Side-chain recognition in a minibinder for SoxA

The binder covers a patch of the bacterial L-cysteine S-thiosulfotransferase subunit SoxA made of short helices, a loop and nearby strand residues. This surface mixes nonpolar side chains with amides and acids, and the 64-residue minibinder meets it mainly with its strands.

Target sequence: MIQAFGSLAISFFLFTHSALADSRQSGYQLLSPTNQAMQNDMNLNPALFAVMDGEALWQEKSQANGKSCASCHGDVKQSMRGVFATYPKIMHQKLQNMEGQINACRTRHQHLPAFAYESKPMLALSTLIALQSRGLPIQAAPLGDVKKEYESGKNLYFQRIGQLNLSCAQCHDDRAGLKLGGSVIPQAHPTGYPIYRIEWQGMGSLQRRLRNCLSGVRAQTYAYGSNELIQIELYLMHRANGMIIESPGIRP

Starting binder sequence: MMVFEVELKGKILKIQMEKKGDKWFTLVTENIKILKVAQLSDEEVKELFELLKKLGAKSIRRIE

Structure prediction before any mutation:
């Protein structure tokens, strides 16, 4: 009887100490159980349509020179594993997000025009590539490599803007978990992008979501692919460093 | 991708499907509401459309 109590107390003590590691929560925690199940099982995730389109695009040869994504990168599941989790980062002396790098490769190596941001083919390729980081931790670019760009993104995140004179931080840092209208304010960790958004009946990028928030405070929105949006993306990825990539996410 | 509109009991449903291997990835919505997501065999797709007709679907139109 005494030996059984001692063993149970030790196991209980060790178990309780390990449960308090990370208080950060993505928008996944705010989803209904039904939407969580769809996000978790790719065979039931509506973003699978974009993944299938991305797989076709990965193989599609350029009419200009016969090269595809696969010509240089081979099997996407091997070559792109964990790659999305490292972006944004400096590429050829320029801060690039995944969409910018897709277009850089398209123009430089396939000799084709860039895709528009938010176009079906851009969303398809970015979703396919993001899927290859699913279940892996975010590995934000080392601050020594991106310090100036990170500081610019941080300043933008805390700057009060628009006619409402609001910063990103005033909602996402100061009021996370509270309601705005009928919706709970998330902590703004971008672990699920690109997302299938139920309200949009389709895929969307992080930049689309950022532009919606800027429009919501009645600010002039930064253009897709602008330095400002990529710097905010860099800052947000650093805040989420070490959190697990959930892409492609489901959001209401 | 194939997209169908179905009028059933005064409601408009959208059925989106695309084949991957031997299964049809299928999304059924009513407006923005997701009613069903499933992987369906060829026979299960046939059974789905037969069931909709038996339930009184007034029209089943392919729109893509």
């Amino acid at each position: 009887m005494i030996q059984a109590f001692g063993s149970l107390a030790i196991s209980f003590f060790l178990f309780t100490h390990s449960a308090l590691a990370d208080s950060r929560q993505s928008g996944y925690q705010l989803l209904s159980p039904t939407n969580q199940a769809m996000q978790n099982d790719m065979n039931l995730n509506p973003a699978l349509f974009a993944v299938m389109d991305g797989e076709a695009l990965w193989q599609e040869k350029s009419q200009a020179n016969g090269k595809s994504c696969a010509s240089c990168h081979g099997d996407v599941k091997q070559s792109m594993r964990g790659v999305f989790a490292t972006y944004p980062k400096i590429m050829h002396q320029k801060l690039q997000n995944m969409e910018g790098q897709i277009n850089a490769c398209r123009t430089r190596h396939q000799h084709l025009p860039a895709f528009a941001y938010e176009s079906k083919p851009m969303l398809a390729l970015s979703t396919l590539i993001a899927l290859q980081s699913r279940g892996l931790p975010i590995q934000a670019a080392p601050l020594g490599d991106v310090k100036k760009e990170y500081e610019s993104g941080k300043n933008l995140y805390f700057q009060r803007i628009g006619q409402l004179n609001l910063s990103c931080a005033q909602c996402h840092d100061d009021r996370a978990g509270l309601k705005l209208g009928g919706s709970v304010i998330p902590q703004a960790h971008p672990t699920g992008y690109p997302i299938y958004r139920i309200e949009w009946q389709g895929m969307g990028s992080l930049q689309r979501r950022l532009r919606n928030c800027l429009s919501g405070v009645r600010a002039q929105t930064y253009a897709y692919g602008s330095n400002e949006l990529i710097q905010i993306e860099l800052y947000l990825m650093h805040r989420a460093n070490g959190m697990i990539i959930e892409s492609p996410g489901i959001r209401p | 991708m194939m997209v169908f509109e179905v009028e059933l009991k005064g409601k408009i449903l959208k059925i989106q499907m695309e084949k991957k291997g031997d299964k049809w990835f299928t999304l059924v919505t009513e407006n923005i509401k997701i009613l069903k997501v499933a992987q369906l065999s060829d026979e299960e797709v046939k059974e789905l459309f037969e069931l909709l007709k038996k339930l009184g679907a007034k029209s089943i139109r392919r729109i893509e």

All structures and changes in binding described here come from computation, not measurement. Mutations are always in the binder, and each variant is built on and compared with the running best, initially the starting design.

(1) F25→K replaces a phenylalanine on the binder's third strand that touches target L44, N45, P46, L48, F49 and M52. The likely effect is that binding gets much weaker. The variant cannot be placed reliably on the target, so its contacts are unknown. A charged amine presumably makes a poor substitute for a ring amid so many nonpolar groups.

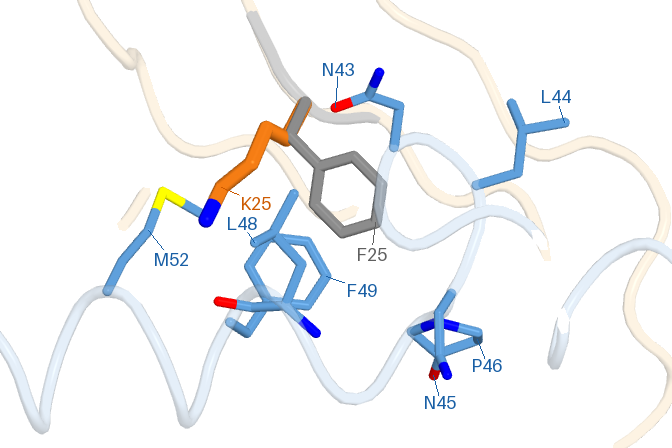
F25→K, with the variant laid onto the earlier design's pose, shows the old side chain in gray, the new in orange and target residues, including P46, L48, F49 and M52, in blue. These views use one predicted model apiece and draw its polar contacts as dashes; a bond that most other predictions lack is treated as absent in the text.

(2) E18→F and L27→M come together. On the second strand, binder E18 lies against target F49 and M52, close to the like charge of D53; on the third, binder L27 touches target P46 and F49. Given both mutations, the binder will likely bind far worse. Again no dependable pose emerges, and neither mutation can be singled out as the cause.

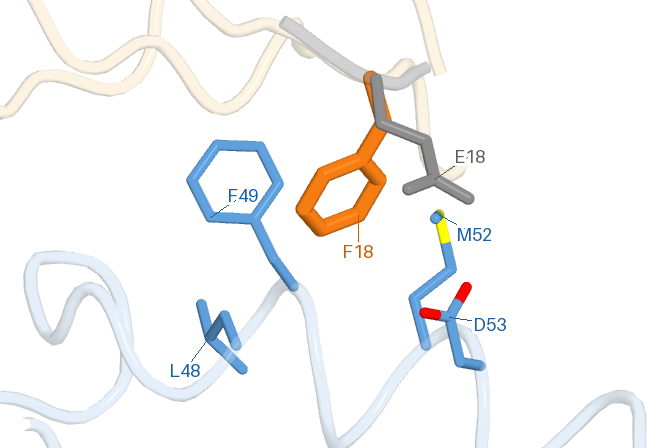
E18→F is shown with target L48, F49, M52 and D53.

(3) E18→K alone reverses the charge of the glutamate beside target F49, M52 and D53. The binder with this mutation is predicted to outbind the running best by a wide margin. Lysine keeps the contacts with F49 and M52 and forms a salt bridge with D53. Its methylene chain probably suits the nonpolar pair while its amine turns repulsion into attraction. This variant becomes the running best.

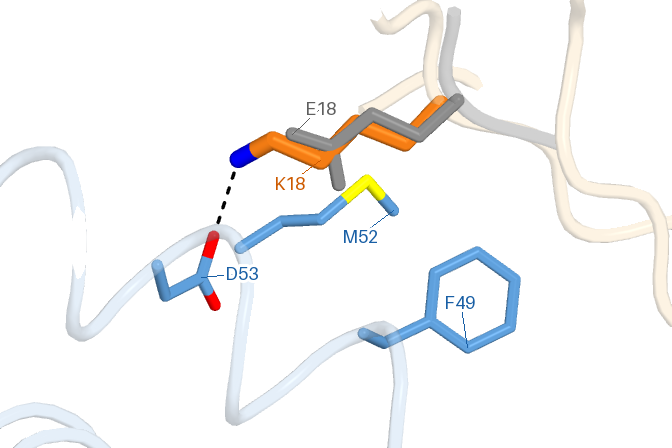
E18→K is shown with target F49, M52 and D53.

(4) F25→W is paired with Q39→E. Binder F25 now rests on target P46, L48, F49 and M52, while Q39, on the fourth strand, hydrogen-bonds to the backbone of target N43. In silico, affinity declines sharply relative to the running best. Tryptophan reaches N43 but loses P46, and glutamate finds no lasting partner. The larger ring may fit poorly, or the lost hydrogen bond may matter; the pair cannot separate these explanations.

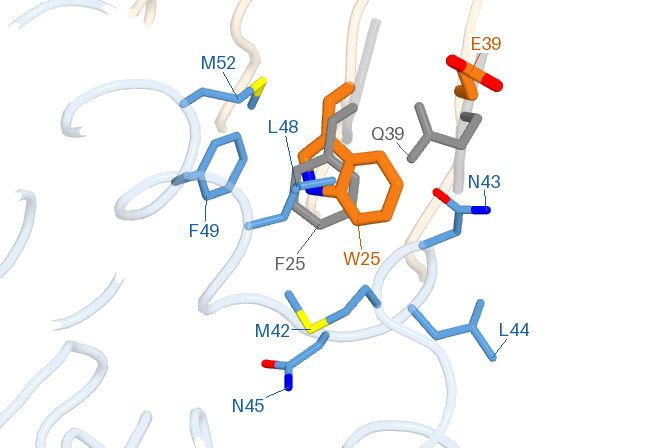
F25→W and Q39→E are shown with target residues including N43, L48, F49 and M52.

(5) I34→L moves the branch point of a fourth-strand side chain that touches target M38 and I198. The predicted strength of binding shrinks greatly. Leucine touches the same residues, although binder I32 loses contact with target Q201. The contacts hardly explain so large a drop. Isoleucine's branching near the backbone, which favors strands, may help hold this region in shape.

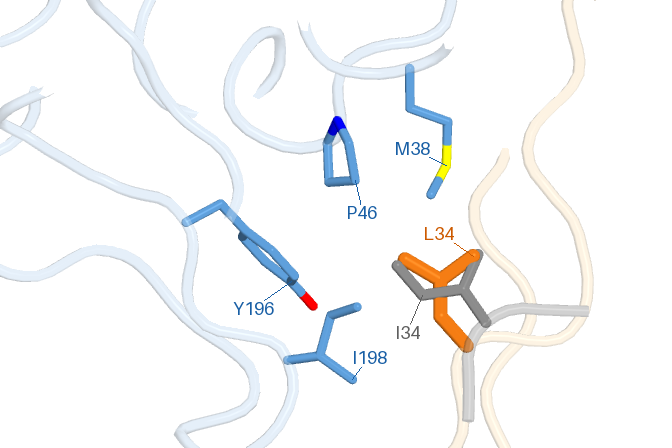
I34→L is shown with target M38, P46, Y196 and I198.

(6) F25→L puts a smaller, aliphatic group in place of the ring on target P46, L48, F49 and M52. The modelled interaction is essentially undisturbed. Leucine retains L48 and F49 but gives up P46 and M52, and binder Q16 loses target F49. Nonpolar cover of L48 and F49 seems sufficient without an aromatic ring. The running best keeps F25.

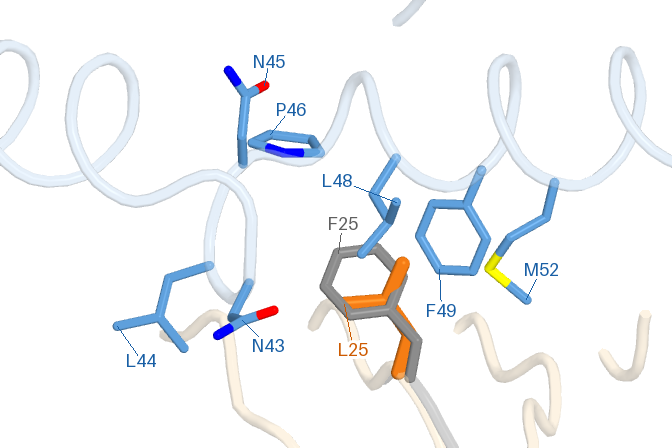
F25→L is shown with target residues including P46, L48, F49 and M52.

(7) L27→F enlarges the binder residue lying on target P46 and F49. The likely effect is that binding gets weaker. Phenylalanine keeps both contacts and also reaches target Y196, so the extra contact brings no net benefit. The rigid ring may crowd a space that leucine fills comfortably.

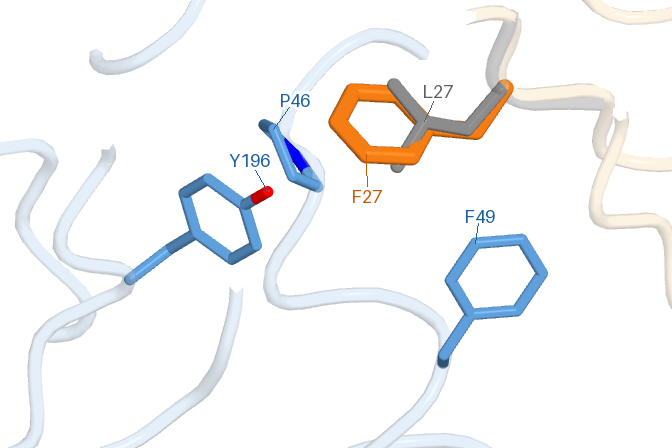
L27→F is shown with target P46, F49 and Y196.

(8) K18→Q and L27→Y alter the lysine that bridges to target D53 and the leucine on target P46 and F49. With both, the binder will likely bind much worse. Glutamine still touches F49 and M52 and hydrogen-bonds to D53. Tyrosine keeps leucine's contacts and adds a hydrogen bond to target Y196, while binder F25 gains target N45. Losing the charge pair and adding a ring at 27 plausibly both cost something, in line with variants 3 and 7.

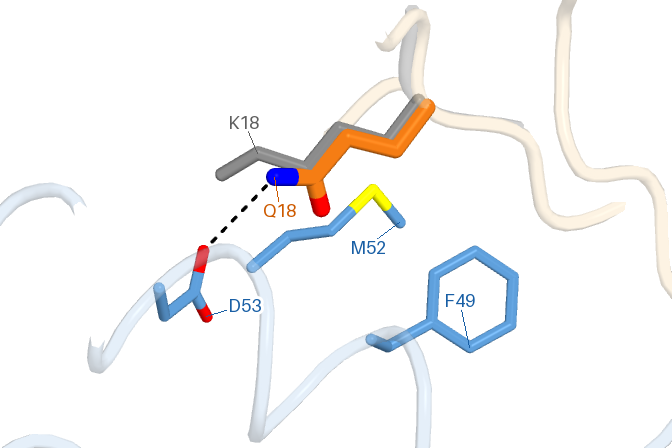
K18→Q is shown with target F49, M52 and D53.

(9) Q16→K and Q39→F replace two binder glutamines, one on the second strand against target F49, the other hydrogen-bonded to the backbone of target N43. This binder is predicted to outbind the running best. K16 stays on F49, and F39 trades the hydrogen bond for contact with N43 and L48, while binder K20 loses its salt bridge to target E55. Added nonpolar cover or more positive charge near an acidic surface could account for the gain. Both mutations are carried forward.

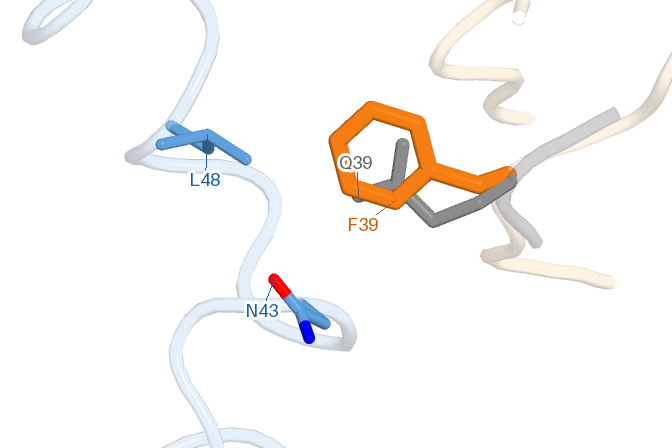
Q39→F is shown with target N43 and L48.

(10) I32→V shortens a binder loop residue that now touches target I198, E199 and Q201. In silico, affinity is on par with the running best. Valine preserves these contacts, suggesting that isoleucine's extra carbon contributes little. The running best retains I32.

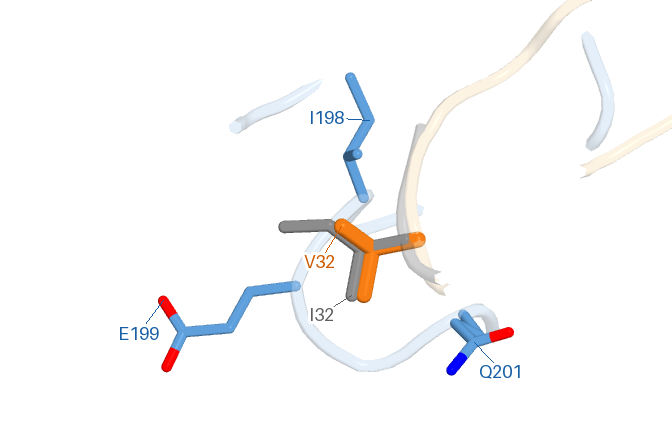
I32→V is shown with target I198, E199 and Q201.

(11) K20→R accompanies N31→K. Binder K20, on the second strand, touches target M52, and the loop residue N31 only grazes target Q201. The predicted strength of binding persists. Arginine keeps M52 and restores the salt bridge to target E55, K31 remains marginal, and binder V37 picks up target M38. The bridge may be too exposed to water to add much. Neither mutation is kept.

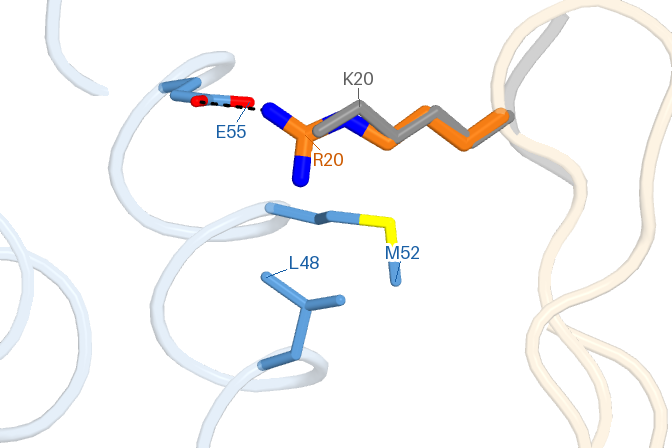
K20→R is shown with target L48, M52 and E55.

(12) I32→S puts a small polar residue where isoleucine meets target I198, E199 and Q201. The computed interaction is about as strong as before. Serine touches I198 and Q201 but not E199, and binder V37 gains target M38. This loop position apparently needs little nonpolar bulk. The running best stands.

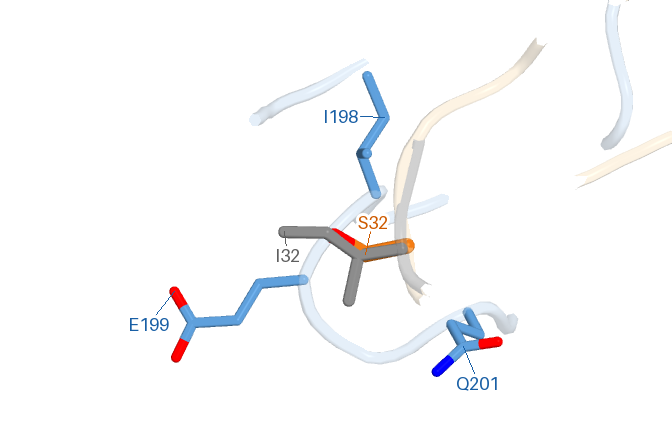
I32→S is shown with target I198, E199 and Q201.

(13) F39→L removes the binder ring lying on target N43 and L48. The likely effect is that binding gets neither stronger nor weaker. Leucine touches only N43, while binder K20 gains target L48, F25 gains target N43 and V37 gains target M38. These small adjustments may compensate, so the ring appears dispensable. F39 stays in the running best.

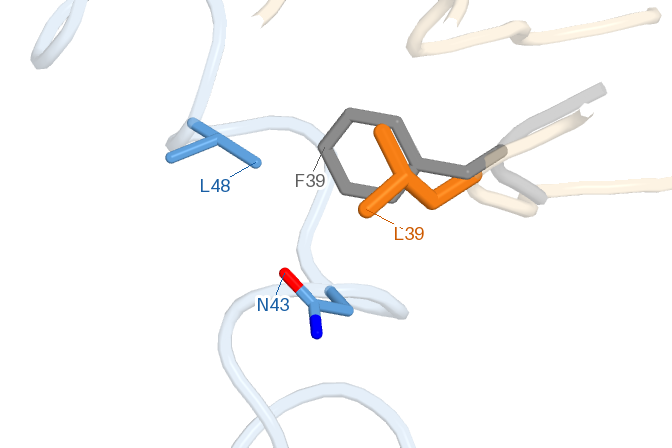
F39→L is shown with target N43 and L48.

(14) L27→S and E30→D shorten two third-strand residues: the leucine on target P46 and F49, and a glutamate without any persistent target contact. Given both, the binder will likely bind no differently. Serine keeps only F49, and aspartate brushes target I198 and Q201. Binder K16 and T29 form hydrogen bonds with Q201, while F25 loses target P46 and I32 loses I198 and Q201. New polar bonds may offset the lost nonpolar contact. The pair is not adopted.

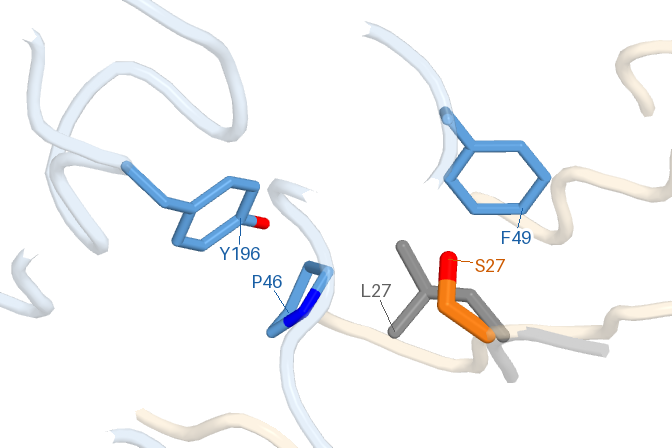
L27→S is shown with target P46, F49 and Y196.

(15) M17→V and I32→A change a second-strand methionine that scarcely meets target F49 and the loop isoleucine on target I198, E199 and Q201. This binder is predicted to match the running best. Valine remains peripheral, alanine keeps I198 and Q201, and binder F25 and V37 gain target N45 and M38, respectively. Position 32 again seems tolerant. Neither mutation is carried forward.

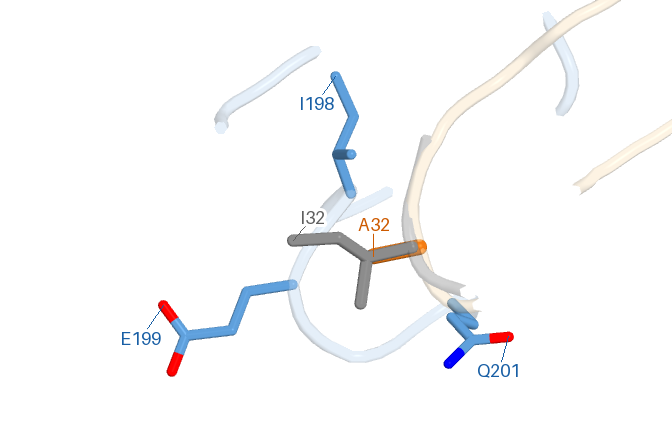
I32→A is shown with target I198, E199 and Q201.

(16) N31→S and I34→M replace the binder asparagine at the fringe of target Q201 and the isoleucine on target M38 and I198. In silico, affinity declines relative to the running best. The backbone of S31 hydrogen-bonds to Q201, and methionine adds target P46 to isoleucine's contacts. These gains do not explain the decline. Losing isoleucine's shape would agree with variant 5, though the serine may also contribute.

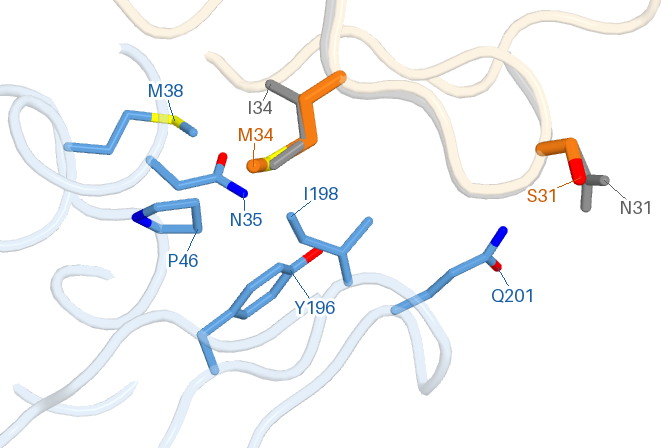
I34→M and N31→S are shown with target residues including M38, P46, I198 and Q201.

The best design overall is variant 9, which carries Q16→K, E18→K and Q39→F. It is predicted to bind far better than the starting design, and its interface is modelled with confidence.

Final binder sequence: MMVFEVELKGKILKIKMKKKGDKWFTLVTENIKILKVAFLSDEEVKELFELLKKLGAKSIRRIE

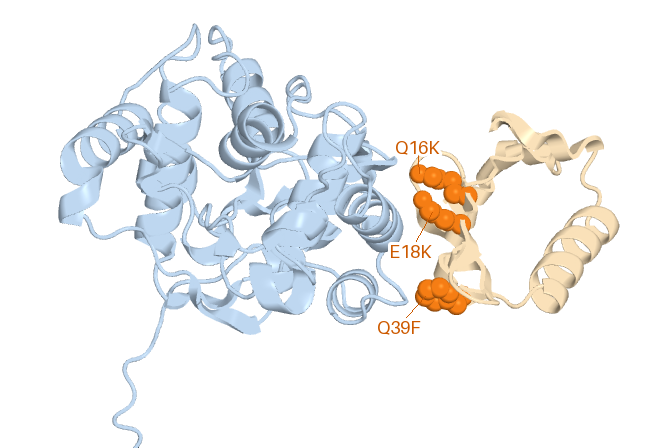
The final complex shows the target in pale blue and the binder in pale orange, with side chains that differ from the start as orange spheres.

The predictions favor a binder that covers the helical patch of target P46, L48, F49 and M52 with nonpolar groups and answers target D53 with a positive charge. Lysine at binder position 18 serves both purposes. Position 25 suits phenylalanine or leucine, and position 34 prefers isoleucine against target M38 and I198. Lysine at 16 is favored in combination with phenylalanine or leucine at 39, beside target N43. Leucine suits position 27, where serine is also tolerated alongside E30→D, and position 32 accepts a range of smaller residues.

The predictions discourage an acid facing target D53, lysine at binder position 25, aromatic rings at 27 and leucine at 34. Tryptophan at 25, glutamate at 39 and methionine at 34 are also suspect, though each appears only with a second mutation. On this surface, complementary charge and shape appear to matter more than additional contacts.